# A nanobody against a Chitinophaga carrier domain

The nanobody covered a helical face of a carrier domain-containing protein from Chitinophaga, together with the acidic loops beside it. All structures here were computed, and each verdict on binding is a prediction drawn from a modeled interface.

Target sequence: MIDTQKFLQEFKEQYVDGEATGMTMDSEFKKFPSWDSLTAISLLAEIKYRYNVDIEEDELNGCSRVADVYHLIEKKIAHA

Starting nanobody: EVQLVESGGGLVQPGGSLRLSCAASGRTSNVYFKGWYRQAPGKGRELVAGIIVKYDIAGYADSVKGRFTISRDNAKNTLYLQMNSLRPEDTAVYYCAFVKYVTVGGRRYRDWYWGQGTLVTVSS

Numbering runs sequentially along each chain, without an antibody numbering scheme, and "position" always refers to the nanobody. At the start, CDR1 and CDR2 lay along the target's helical surface from L38 to Y49, CDR3 reached the loops around its D17 and D36, and the framework met its S37, I41 and E56 to D58. Each candidate was made from, and compared with, the parent sequence, the best design up to that point.

## CDR3 and the target's loops

The first candidate changed N to D at position 30 and Y to L at position 101, and predicted affinity increased. Position 30, in CDR1, had no steady contact in either form, while position 101, in CDR3, went from grazing the target's Q14 to grazing V16. Nearby, the nanobody's R107 came to rest against the target's D17, and its R108 gained a backbone hydrogen bond there. A better-seated CDR3 may explain the gain, though neither change was tested alone. Both entered the parent sequence.

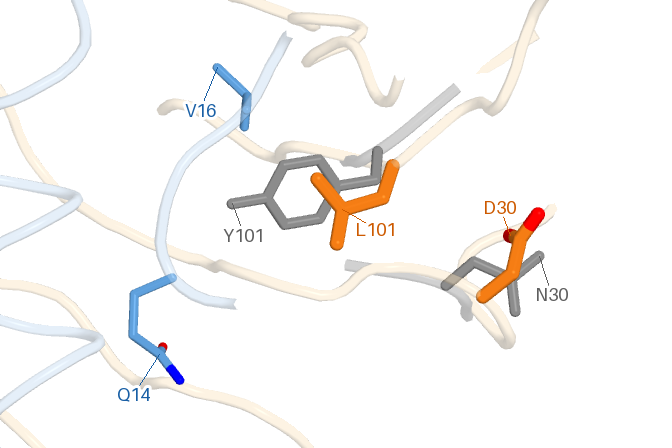
Y to L at position 101 and N to D at position 30, shown with target Q14 and V16, with old side chains gray, new ones orange and target residues blue. Each close-up shows one of several predicted models, with close polar atoms joined by dashes; the discussion ignores those that don't recur across predictions.

Changing I to D at position 57, V to R at position 99 and R to L at position 108 was predicted to impair binding severely. The model could not place this candidate reliably. In the parent sequence, I57 lay against the target's A45, K48 and Y49, V99 brushed L38, and R108 hydrogen-bonded to the backbone of E13, Y15 and D17. Charges at nonpolar contacts and the loss of a donor side chain were all plausible liabilities.

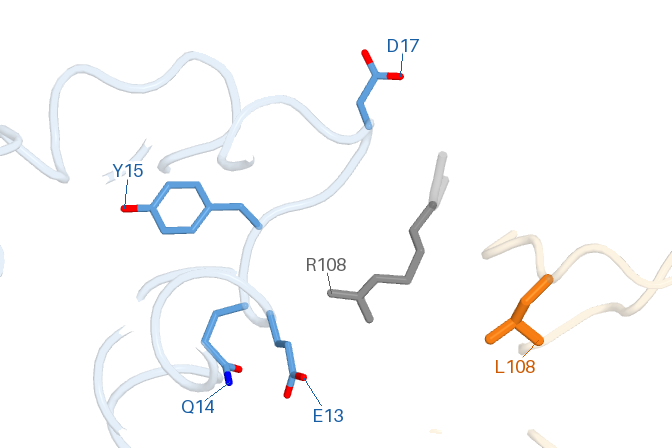
R to L at position 108, laid onto the parent's pose, with target E13, Y15 and D17.

With Y to R at position 55 and R to Y at position 110, predicted affinity decreased sharply. The new R55 in CDR2 formed a salt bridge with the target's E46 but left A45. Y110 still lay against the target's V16 and L38, yet lacked the arginine's salt bridge to D36 and hydrogen bond to T39. The new ion pair apparently could not offset these losses.

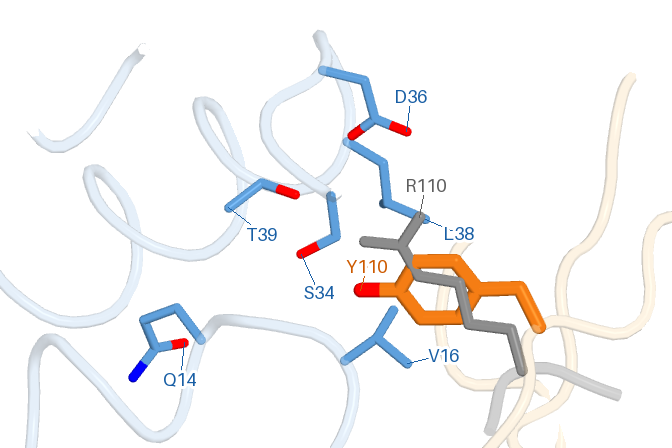
R to Y at position 110, with target V16, D36, L38 and T39.

The next candidate combined F to Y at position 33, R to W at position 108 and R to K at position 110, and was predicted to be highly damaging. Y33 added contact with the target's I41, and K110 kept the bonds to D36 and T39 while leaving L38. W108 only skimmed V16 and D17, without the former hydrogen bonds to the target's backbone. Keeping a positive charge at position 110 was not enough in this combination.

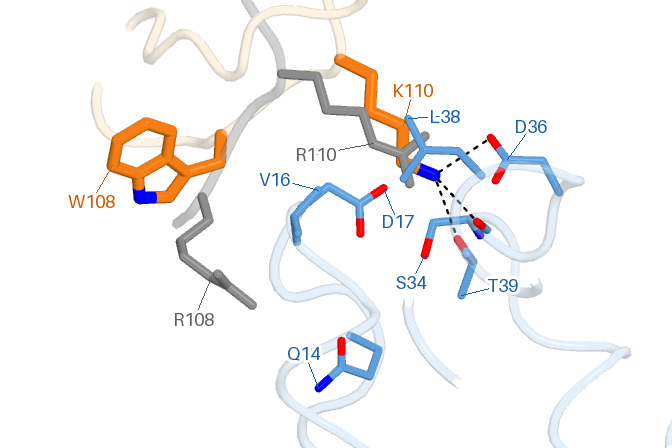
R to K at position 110 and R to W at position 108, with target V16, D17, D36, L38 and T39.

## The helical face and its flanks

Replacing I with W at position 52 and R with K at position 107 greatly decreased predicted affinity. No dependable pose emerged. I52 of CDR2 had fitted against the target's I41, S42 and A45, where an indole ring may have been too bulky, although the change beside D17 at position 107 could also have contributed.

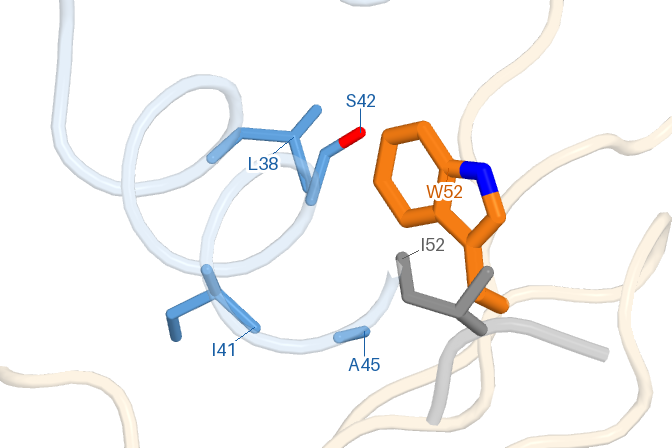
I to W at position 52, with target I41, S42 and A45.

Y to I at position 32, together with Y to L at position 55, was predicted to impair binding. Position 32 lost its light touch on the target's L38 and S42. L55 stayed against A45 and Y49 but, lacking a hydroxyl, gave up the hydrogen bond to E46. The nanobody's R107 and R108 also lost contacts with the target's D17, so the cost may have extended beyond the changed sites.

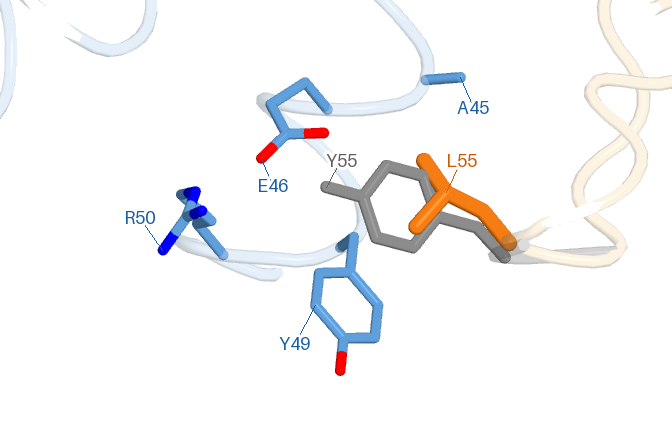
Y to L at position 55, with target A45, E46 and Y49.

A single change, R to E at position 110, was predicted to be very damaging. The complex could no longer be modeled with confidence. Reversing the charge would have put a carboxylate beside the target's D36, probably turning attraction into repulsion.

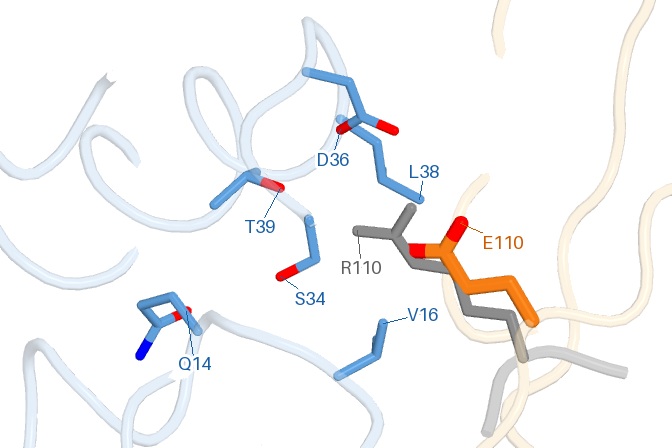
R to E at position 110, with target V16, D36, L38 and T39.

Another candidate carried Y to K at position 32, F to K at position 33 and Y to L at position 55, and its predicted affinity fell steeply. Its placement was uncertain. Both CDR1 rings had bordered the target's L38, a nonpolar side chain likely to make a poor partner for lysines, and L55 could not have kept the hydrogen bond to E46.

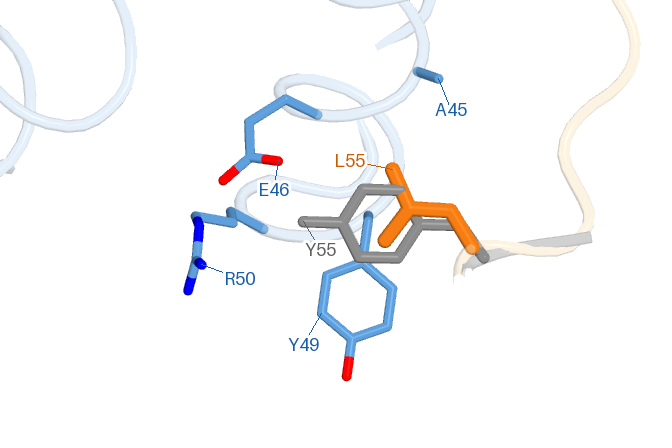
Y to L at position 55, laid onto the parent's pose, with target A45, E46 and Y49.

Y to F at position 32, F to W at position 33 and G to A at position 59 were together predicted to impair binding greatly. F32 settled against the target's L38, W33 reached both L38 and I41, and A59 pressed on I41, while the framework's L47 lost touch with the target's S37. These mostly added contacts did not explain the result, though crowding was possible.

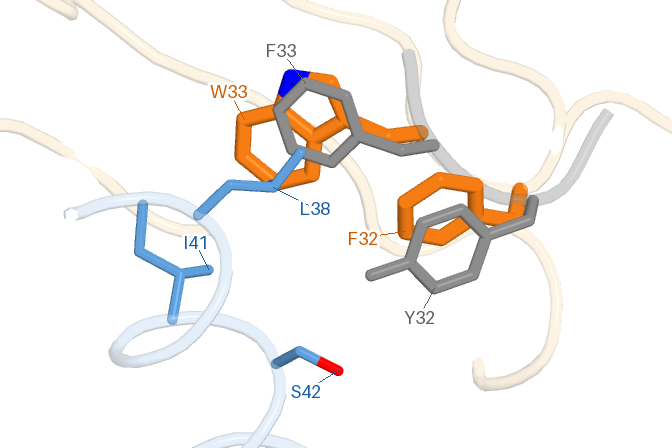
F to W at position 33 and Y to F at position 32, with target L38, I41 and S42.

Changing Y to N at position 32 and W to F at position 112 was predicted to be tolerated, leaving binding about the same. N32 made no lasting contact, and F112 in CDR3 only brushed the target's L38, which the tryptophan had lain against. Neither original ring seemed indispensable, but the parent sequence was kept.

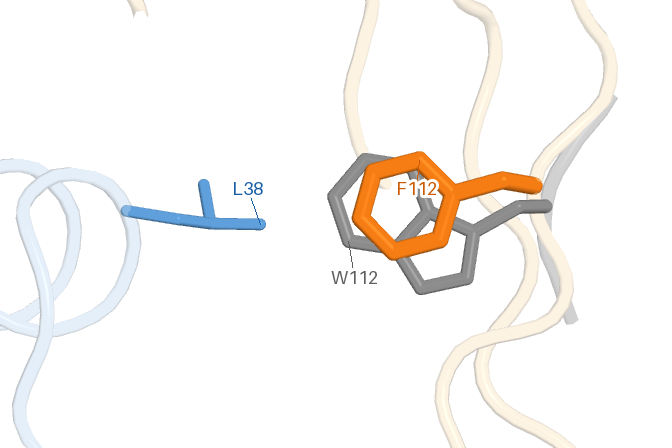
W to F at position 112, with target L38.

## The D17 rim and the CDR1–CDR2 contacts

Y to H at position 109 was predicted to improve binding. The tyrosine had simply rested against the target's D17, whereas the histidine kept that contact and added a hydrogen bond. Imidazole can donate a hydrogen bond to a carboxylate, which probably accounted for the gain. H109 joined the parent sequence.

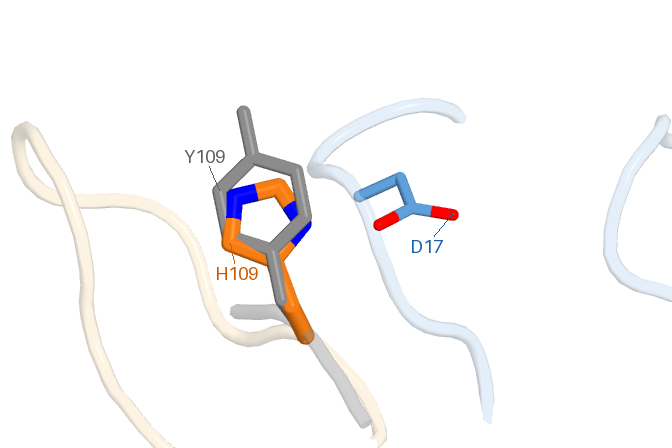
Y to H at position 109, with target D17.

With I to T at position 52, Y to W at position 55 and R to F at position 108, predicted affinity decreased greatly. W55 reproduced the tyrosine's contacts, but the smaller T52 no longer reached the target's I41. F108 lay against V16 without the arginine's bonds to the target's backbone, and the nanobody's H109 lost its hydrogen bond to D17. Both the helix contact and the rim appeared to loosen.

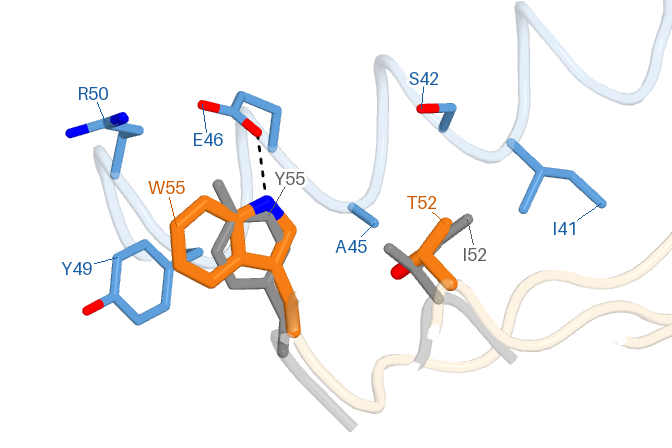
Y to W at position 55 and I to T at position 52, with target I41, A45, E46 and Y49.

The combination of Y to N at position 32, F to Q at position 33 and R to T at position 110 was predicted to be severely damaging. It yielded no trustworthy arrangement. N32 had been tolerated earlier, so suspicion fell more on the polar glutamine beside the target's L38 and the short, neutral threonine opposite D36.

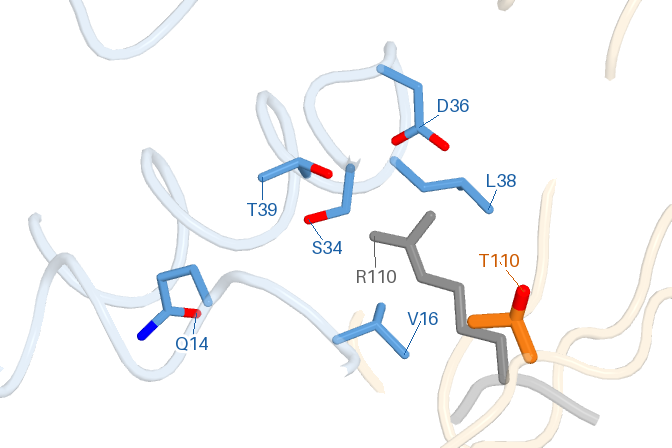
R to T at position 110, with target V16, D36, L38 and T39.

Predicted affinity dropped far when F was changed to I at position 33, Y to L at position 55 and H to R at position 109. The model found no convincing fit. The changes removed the rings that had met the target's L38, E46 and D17, respectively, and their effects could not be separated.

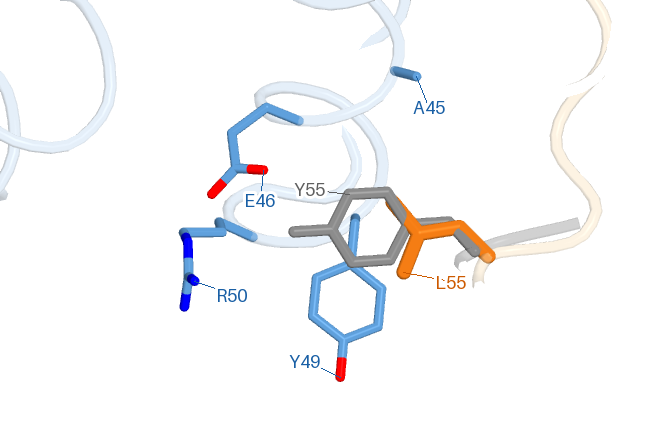
Y to L at position 55, laid onto the parent's pose, with target A45, E46 and Y49.

Y to L at position 55, R to I at position 107 and R to K at position 108 were predicted to be advantageous. L55 retained the target's A45 and Y49 without bonding to E46, and I107 lay against D17 as the arginine had. K108 kept the hydrogen bonds to the backbone of E13 and D17, lost the one to Y15 and added contact with V16. Lysine may have suited this site by offering both a donor and a nonpolar stem, but no change could be credited alone. L55, previously seen only in poorer candidates, was evidently compatible with a gain. All three were carried forward.

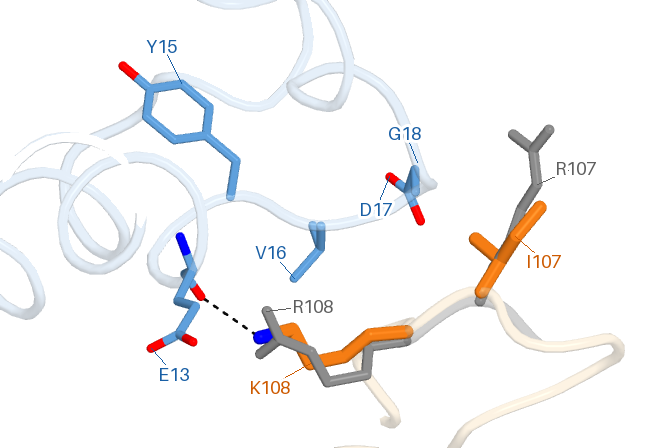
R to K at position 108 and R to I at position 107, with target E13, Y15, V16 and D17.

## The patch from L38 to A45

I to N at position 52 was predicted to impair binding severely. The asparagine hydrogen-bonded to the target's S42 but gave up the nonpolar fit against I41, S42 and A45. The nanobody's L55 also slipped from the target's A45, and its I57 from K48. With the earlier W and T candidates, this suggested a site suited to a medium-sized hydrophobic side chain.

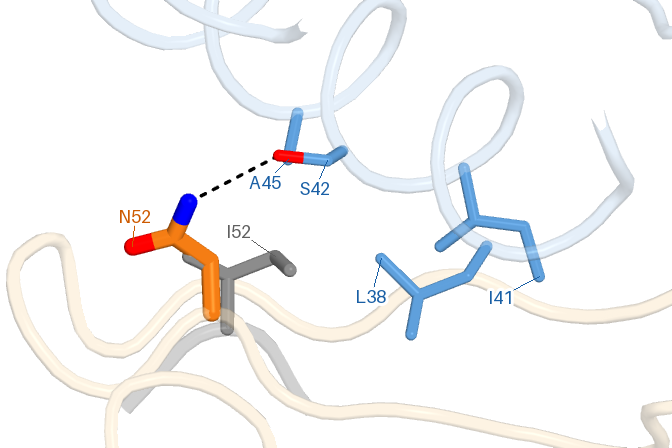
I to N at position 52, with target I41, S42 and A45.

Changing W to V at position 112 decreased predicted affinity. Valine made no steady contact with the target's L38, and the nanobody's I107 and K108 lost contacts with D17. Since phenylalanine had been tolerated in an earlier pair of changes, a ring here may have helped to cover L38 and support CDR3.

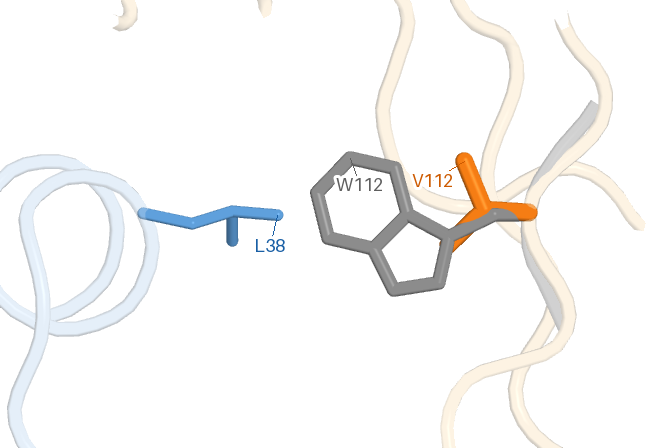
W to V at position 112, with target L38.

R to V at position 110 was predicted to be highly damaging, and left the pose unresolved. Valine could supply neither the salt bridge to the target's D36 nor the hydrogen bond to T39. As it carried no negative charge, the result suggested that losing arginine was costly even without repulsion.

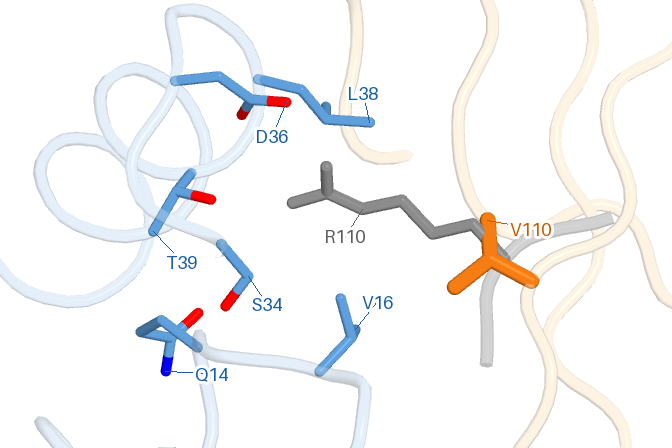
R to V at position 110, laid onto the parent's pose, with target V16, D36, L38 and T39.

## The interface as a whole

The best design carried D30, L55, L101, I107, K108 and H109. It had a confidently modeled interface and was predicted to bind far better than the starting nanobody.

Final nanobody: EVQLVESGGGLVQPGGSLRLSCAASGRTSDVYFKGWYRQAPGKGRELVAGIIVKLDIAGYADSVKGRFTISRDNAKNTLYLQMNSLRPEDTAVYYCAFVKLVTVGGIKHRDWYWGQGTLVTVSS

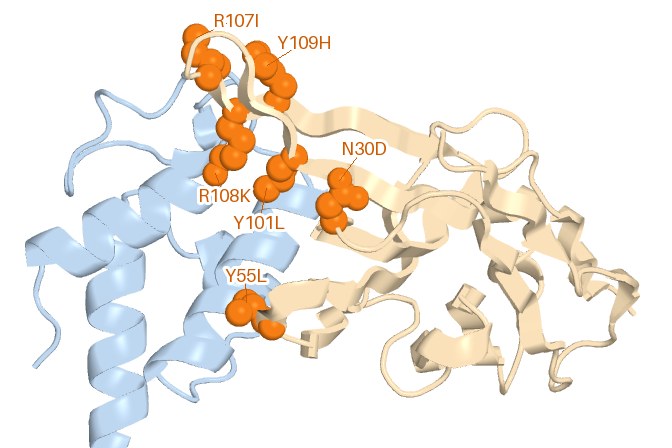
The final complex, with the target pale blue, the nanobody pale orange and side chains that differ from the start as orange spheres.

The predictions favored arginine at position 110, lying across the target's V16 and L38 while bonding to D36 and T39, and isoleucine at position 52, against I41, S42 and A45. At the rim, they favored histidine at position 109 for D17 and a long, positively charged donor at position 108 for the loop backbone. Around the target's L38, they favored an aromatic ring at position 112 and the original phenylalanine at position 33, although the latter was never changed alone. Leucine at position 55 and isoleucine at position 57 served the surface around A45 and Y49, with no apparent need for a hydrogen bond to E46.

The changes to avoid, by these predictions, were replacing R110, putting a polar residue at position 52 and shrinking position 112 to valine. Evidence from combined changes also argued against extra bulk in CDR1 or at position 52, charges facing the target's nonpolar helix surface, and hydrophobic replacements at position 108.